# Designing a minibinder against shikimate kinase

The surface that the binder covers on shikimate kinase, here from an unclassified Elusimicrobiota bacterium, is built from helices and loops, with hydrophobic side chains scattered among charged ones. The binder is a 78-residue protein of helices and strands.

Target sequence: MNIVLTGFMGTGKSSVGKKLADLLGWQYFDTDEMIEHDTRTTIADIFDKRGEPFFRNEETRAARSISKKNNCVIATGGGIVLKKENMEIFEKTSLIVNLSASPEVIFERTKNDTTRPLLNKPDPMQEIIKLLEARKPYYVRCNISINTDNLSVDEVVEKIAEYARNQLNKNSR

Starting binder: MSIREFLKERGLKLLAKKEKEDGTTFYIVYSEAAEKLFLVRKTPSGEMRVKLLIGEEISLEIAKRIAENVDWKEVMKQ

The predicted pose of the binder on its target:
Amino acid sequence: MNIVLTGFMGTGKSSVGKKLADLLGWQYFDTDEMIEHDTRTTIADIFDKRGEPFFRNEETRAARSISKKNNCVIATGGGIVLKKENMEIFEKTSLIVNLSASPEVIFERTKNDTTRPLLNKPDPMQEIIKLLEARKPYYVRCNISINTDNLSVDEVVEKIAEYARNQLNKNSR
Amino acid sequence: MSIREFLKERGLKLLAKKEKEDGTTFYIVYSEAAEKLFLVRKTPSGEMRVKLLIGEEISLEIAKRIAENVDWKEVMKQ
């Protein structure tokens, strides 16, 4: 069984994923890093040399590669969740955990990380709200969704681990 | 090849550009597939290269606002 983490930026997919893998004794993967490893290049170089159609195919190849693994925690990047085929592949072999947060929390967690001090007077709250609404249909496609607004990384990790143990116990019976 | 053709072939959307005094042109571009901002540097001889500008996933709307309010001195250090 694998665990696939989905969610908007600022929900802690990477931090939660790494700690969860450590707790379970599992491997951790990030789909963008897998693409770079498998192609032996950077995502920037993919767009320099090949472009979007190649990148989208590599996302699906990453999803297929994950479906052949066991005992992995996977953080999803880019638009991999937007393509229905990728989600169908994940659903066959993985427990899909969505990490969510309110627009206010996402804004606070990302205002210094995503924008750099380049921005003058952004109104980022409306942009976050619009993006969350556009992504909502894709994020509801999961086994469980965990709201992270008032939880530490360790608390989120423990909730996922408990849910995963319960799913494994059901299957072992 | 023109910048327009270069970007079209790669699925990159032009958001902003700046030309330096030496004829080098920088383009801020966005990929919806990767949800990332890239920088394209075009030399006066026409050589073009793509580099990552912001590796974190951002929406097109946020990317447009970054491109509209960018500090070109910082971008061109890339």

Every structure and binding outcome here comes from prediction, and nothing has been measured. All mutations are in the binder, and each variant is compared with the reference, the best design so far. The first reference is the starting binder, which the model cannot place on the target with confidence.

## The binder's sheet and flanking helices

What does Phe38Trp, in strand 3, do to the starting binder?

Result: It scores below the reference. Tryptophan offers a larger aromatic surface, but neither design docks reliably, so no contact can explain the drop.

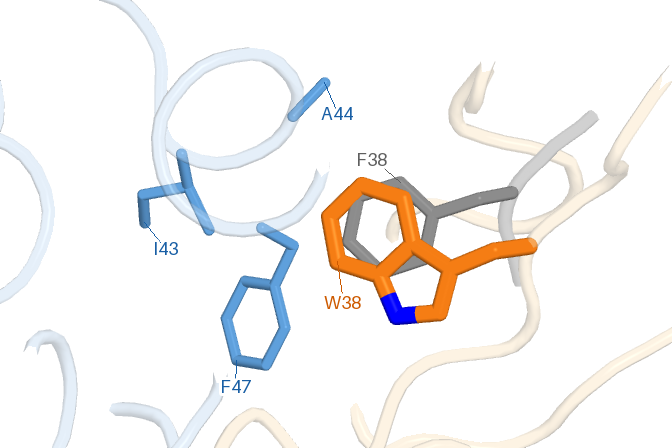
Phe38Trp near target Ile43, Ala44 and Phe47, with the old side chain gray, the new one orange and target residues blue. In every panel, a dashed line is a polar contact in that particular model; only those that persist from model to model count as bonds in the text.

How does Arg10Phe + Glu35Ile, in helix 1 and strand 3, compare?

Result: The pair is predicted to be harmful. Two charged side chains become hydrophobic, yet the binding position remains uncertain, and their separate effects are unknown.

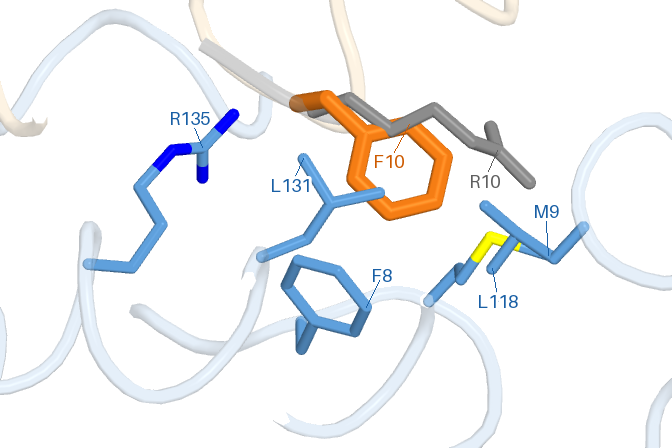
Arg10Phe, with the old binder laid onto the new pose, near target Phe8, Met9, Leu118, Leu131 and Arg135.

What follows from Val50Asn in strand 4?

Result: By the model, this variant is less likely to bind. Valine generally suits a strand better than asparagine does, but without a trustworthy pose that is only a possible cause.

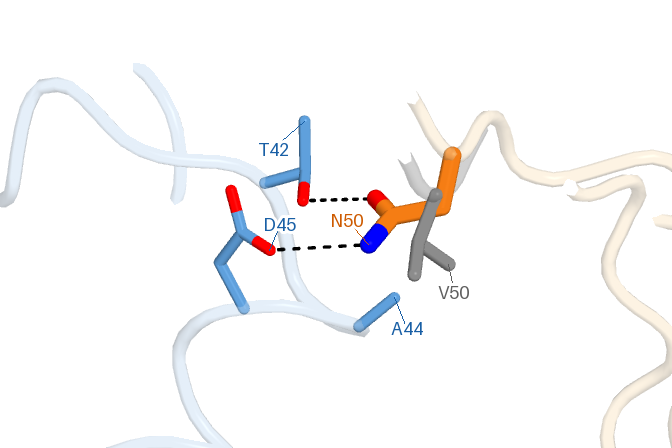
Val50Asn, with the old binder laid onto the new pose, near target Thr42, Ala44 and Asp45.

How does Arg10Ile + Glu74Arg, in helices 1 and 3, fare?

Result: It also scores below the reference. One positive charge is removed and a negative one reversed, with no dependable interface to show why this hurts. The starting binder remains the reference.

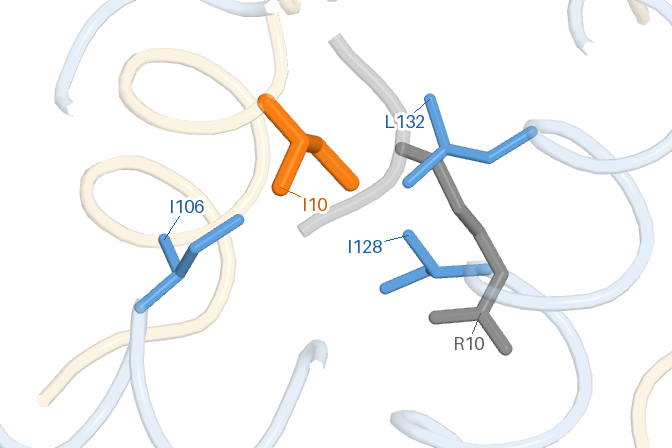
Arg10Ile, with the old binder laid onto the new pose, near target Ile106, Ile128 and Leu132.

## Helix 2, its preceding loop and the strands

What is the effect of Ile58Ala, in the loop before helix 2?

Result: The mutation is predicted to be helpful and is carried forward. The binder now adopts a credible pose, although Ala58 has no consistent contact with the target. Trimming a bulky, branched side chain may let the loop settle, but the contacts do not establish this.

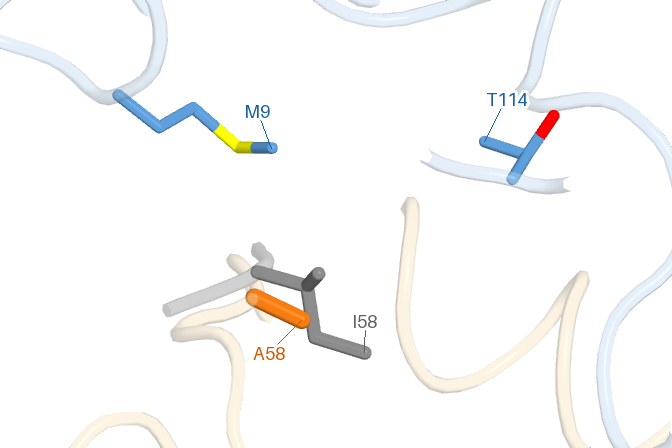
Ile58Ala near target Met9 and Thr114.

What happens with Lys13Glu + Met48Lys, in strands 1 and 4?

Result: This variant scores far above the reference and replaces it. Position 13 makes no lasting target contact before or after, and position 48 only grazes target Asp48 in both designs.

The interface changes elsewhere. Binder Glu32 gains a salt bridge with target Arg56, while binder Glu35 and Ile54 come to rest on target Leu82 and Thr115, respectively. Binder Lys36 leaves target Ile43, and binder Ser59 leaves target Leu131. A potentially repulsive pairing of binder Glu61 with target Glu127 also disappears. The benefit seems indirect, and neither mutation can be credited alone.

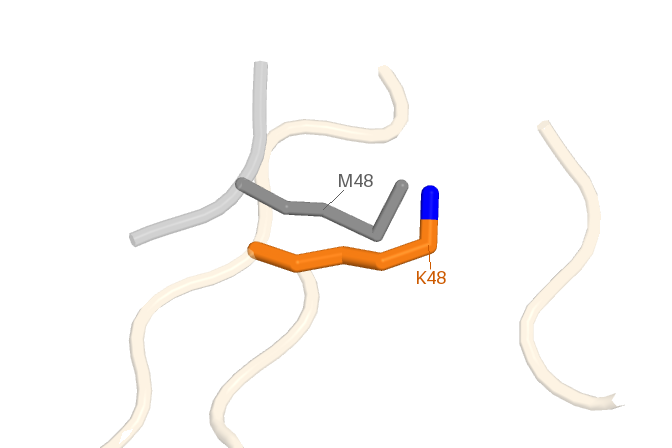
Met48Lys, with no target residue close enough to be drawn.

How does Ile62Leu, in helix 2, change the prediction?

Result: It is predicted to destabilize the complex greatly. Ile62 nestles among target Phe8, Ile128, Leu131 and Leu132, whereas Leu62 merely brushes target Met9. The Glu32 salt bridge is lost, as is the packing of binder Val50 on target Phe47 and binder Ile54 on target Thr115, although binder Lys36 regains target Ile43. Leucine and isoleucine are the same size but branch differently, which suggests that this hydrophobic patch selects for shape.

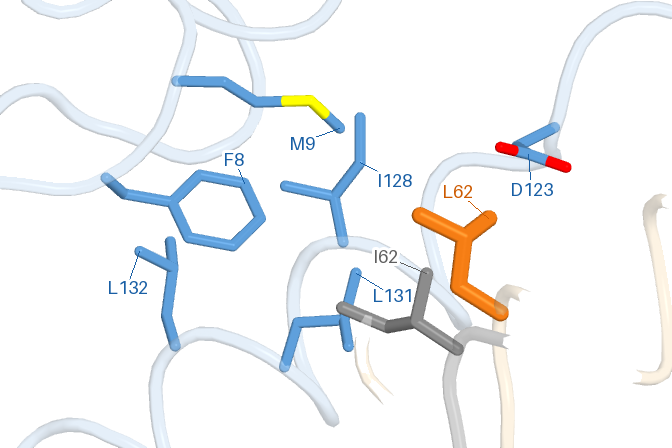
Ile62Leu near target Phe8, Met9, Ile128, Leu131 and Leu132.

## The target surface from Ile43 to Arg56

What does Ala33Asn, in the loop before strand 3, do?

Result: The variant is far less likely to bind, by the model. Ala33 lies against target Glu52 and Arg56 and shares a backbone hydrogen bond with target Gly79. Asn33 keeps the packing, but its backbone bonds to Glu52 instead. Binder Glu32 loses its salt bridge, and binder Glu35 leaves target Gly78 and Gly79.

A new salt bridge from binder Arg65 to target Glu127 and the return of binder Lys36 to target Ile43 do not compensate. The larger side chain probably shifts a closely fitted loop.

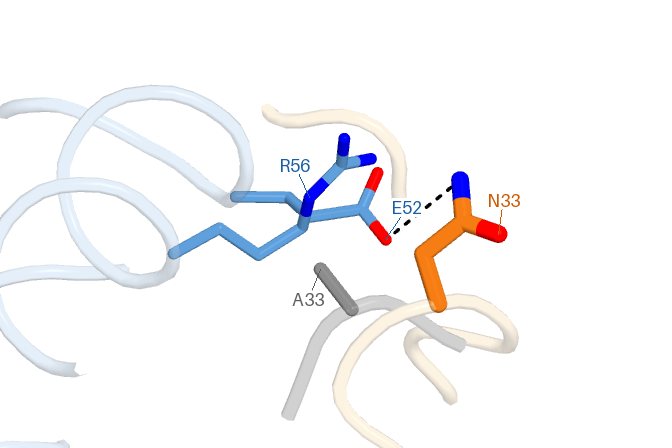
Ala33Asn, with the old binder laid onto the new pose, near target Glu52 and Arg56.

How does Phe6Leu, in helix 1, turn out?

Result: It scores far below the reference, and the pose becomes unreliable. Phe6 has only a glancing contact with target Asp48, too little to explain the loss. Its ring may instead support the binder's own fold.

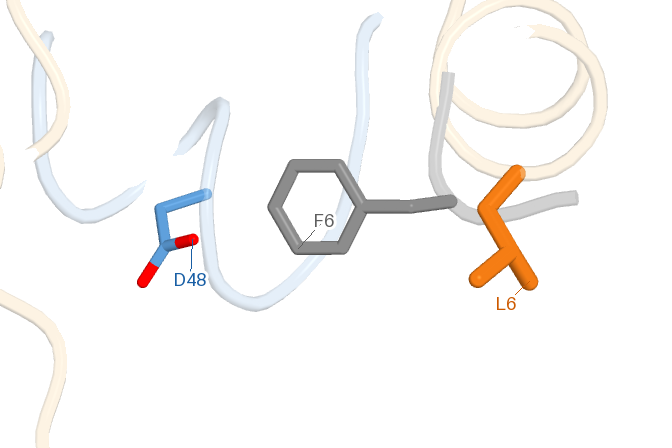
Phe6Leu near target Asp48.

What comes of Arg10Lys + Lys48Gly, in helix 1 and strand 4?

Result: Together they are predicted to be very harmful, leaving no well-defined pose. In the reference, binder Arg10 hydrogen-bonds to the backbone of target Phe47 and Asp48, rests on target Gly51 and makes a backbone-to-backbone bond with target Glu52. Binder Lys48 hardly reaches the target.

Lysine keeps arginine's charge but lacks its broad hydrogen-bonding group, and glycine can loosen a strand. Either could be responsible, since no variant changes Arg10 alone.

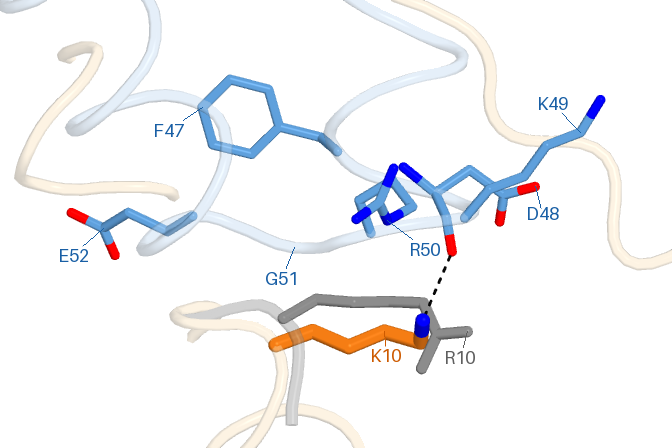
Arg10Lys near the target stretch from Phe47 to Glu52.

What about Ala34Phe, in the loop before strand 3?

Result: The predicted complex is strongly destabilized. The methyl group of Ala34 fits against target Phe47 and Phe55, but with Phe34 the model no longer docks the binder convincingly. Aromatic neighbors might seem to invite another ring, yet there is probably no room for one.

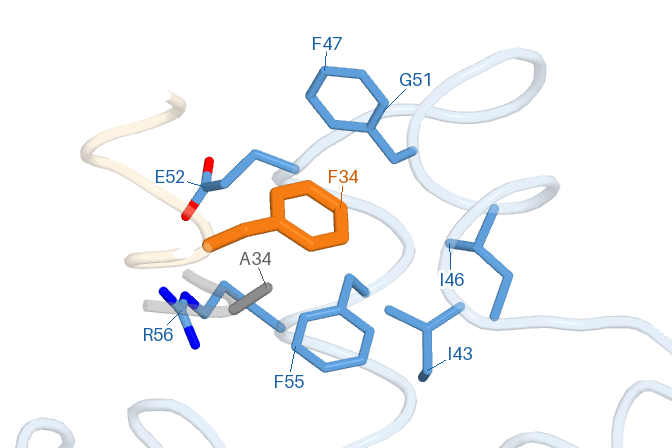
Ala34Phe near target residues including Phe47, Glu52, Phe55 and Arg56.

How does Phe38Trp fare in the current reference?

Result: Here it scores far below the reference. Phe38 covers target Ile43, Ala44 and Phe47, and Trp38 leaves the pose undetermined. Tryptophan loses in both backgrounds, consistent with its double ring being too bulky for this position.

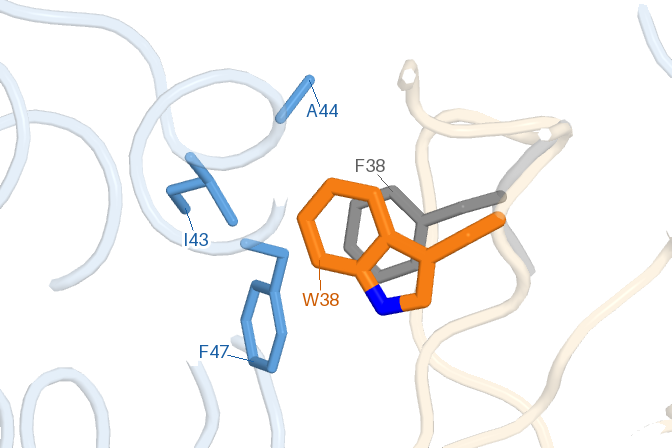
Phe38Trp, with the variant laid onto the earlier design's pose, near target Ile43, Ala44 and Phe47.

What does Phe6Arg do in helix 1?

Result: The model finds this variant much less likely to bind. Arginine could in principle pair with target Asp48, which Phe6 only skims, but no reliable pose emerges. Since both a hydrophobic and a charged replacement lose, the phenylalanine ring itself seems to matter, perhaps within the binder.

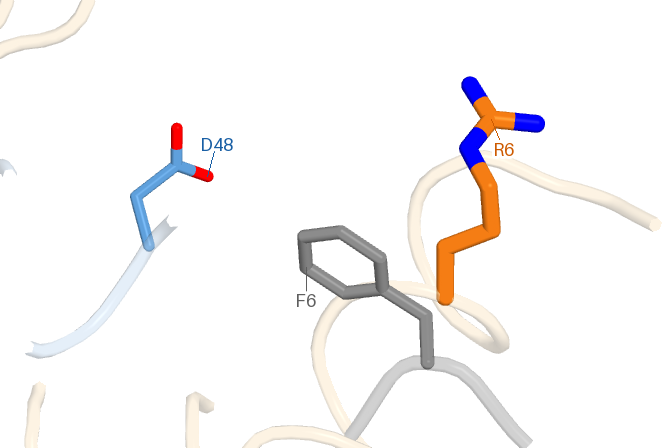
Phe6Arg near target Asp48.

## Binder loops at the interface

What is the effect of Glu57Asp, in the loop before helix 2?

Result: It is predicted to stabilize the complex, and the variant becomes the reference. Glu57 leans on target Gly77 and Gly78, whereas the shorter Asp57 hydrogen-bonds to the backbone of Gly78. Binder Lys36 also packs on target Ile43 again, though that contact appears in losing variants too. Asp57 sits near the like charge of target Asp32, so the hydrogen bond may outweigh some repulsion.

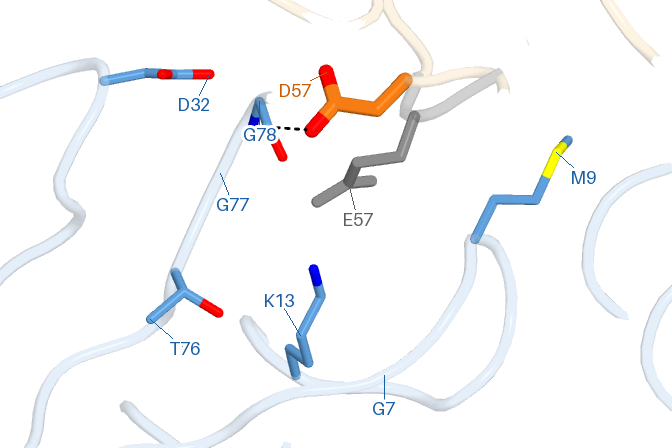
Glu57Asp near target residues including Lys13, Asp32, Gly77 and Gly78.

How does Leu12Tyr, in the loop after helix 1, compare?

Result: It is predicted to be highly harmful. Leu12 packs against target Phe47, and with Tyr12 the binder's placement becomes uncertain. As at positions 34 and 38, added bulk beside Phe47 probably disturbs a close fit.

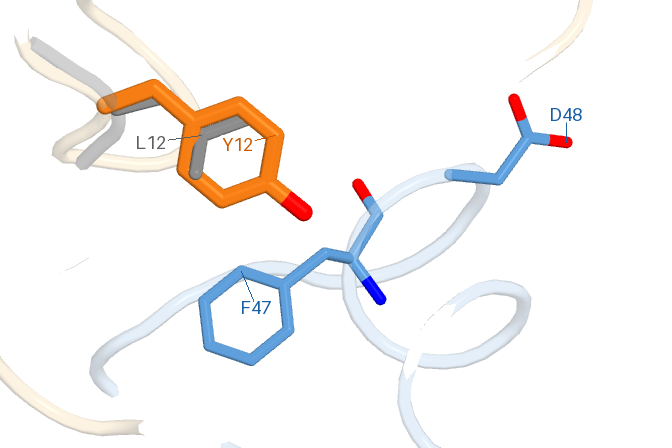
Leu12Tyr, with the variant laid onto the earlier design's pose, near target Phe47 and Asp48.

## What the target wants from a binder

The best design carries Lys13Glu + Met48Lys + Glu57Asp + Ile58Ala. It scores far above the starting binder and has a confidently predicted interface.

Its sequence: MSIREFLKERGLELLAKKEKEDGTTFYIVYSEAAEKLFLVRKTPSGEKRVKLLIGEDASLEIAKRIAENVDWKEVMKQ

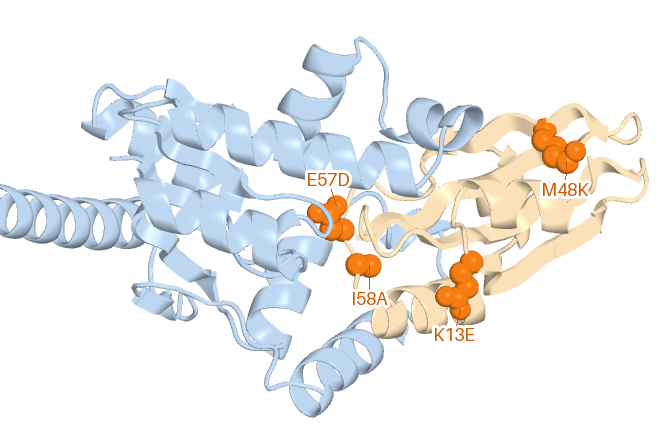
The whole final complex, with the target pale blue, the binder pale orange and side chains that differ from the start as orange spheres.

The predictions favor close hydrophobic packing around target Phe47, supplied by binder Leu12, Ala34 and Phe38. On the second hydrophobic patch, at target Ile128 and Leu132, they favor isoleucine over leucine at binder position 62.

Polar contacts surround these patches. Binder Arg10 bonds to the target backbone at Phe47 and Asp48, and binder Glu32 pairs with target Arg56, helped perhaps by a small alanine at binder position 33. A short acidic side chain at position 57 suits the backbone of target Gly78. The final model also has binder Lys36 pairing with target Asp32, binder Glu56 bonding to target Thr114 and Thr115, and binder residues 69 to 71 bonding to target Leu118 and Asn120, though no variant mutates these positions.

Among residues with little target contact, the predictions favor keeping Phe6, Ala58 and the Glu13 and Lys48 pair. They disfavor larger side chains at binder positions 12, 33, 34 and 38, and warn against assuming that a chemically similar replacement is harmless.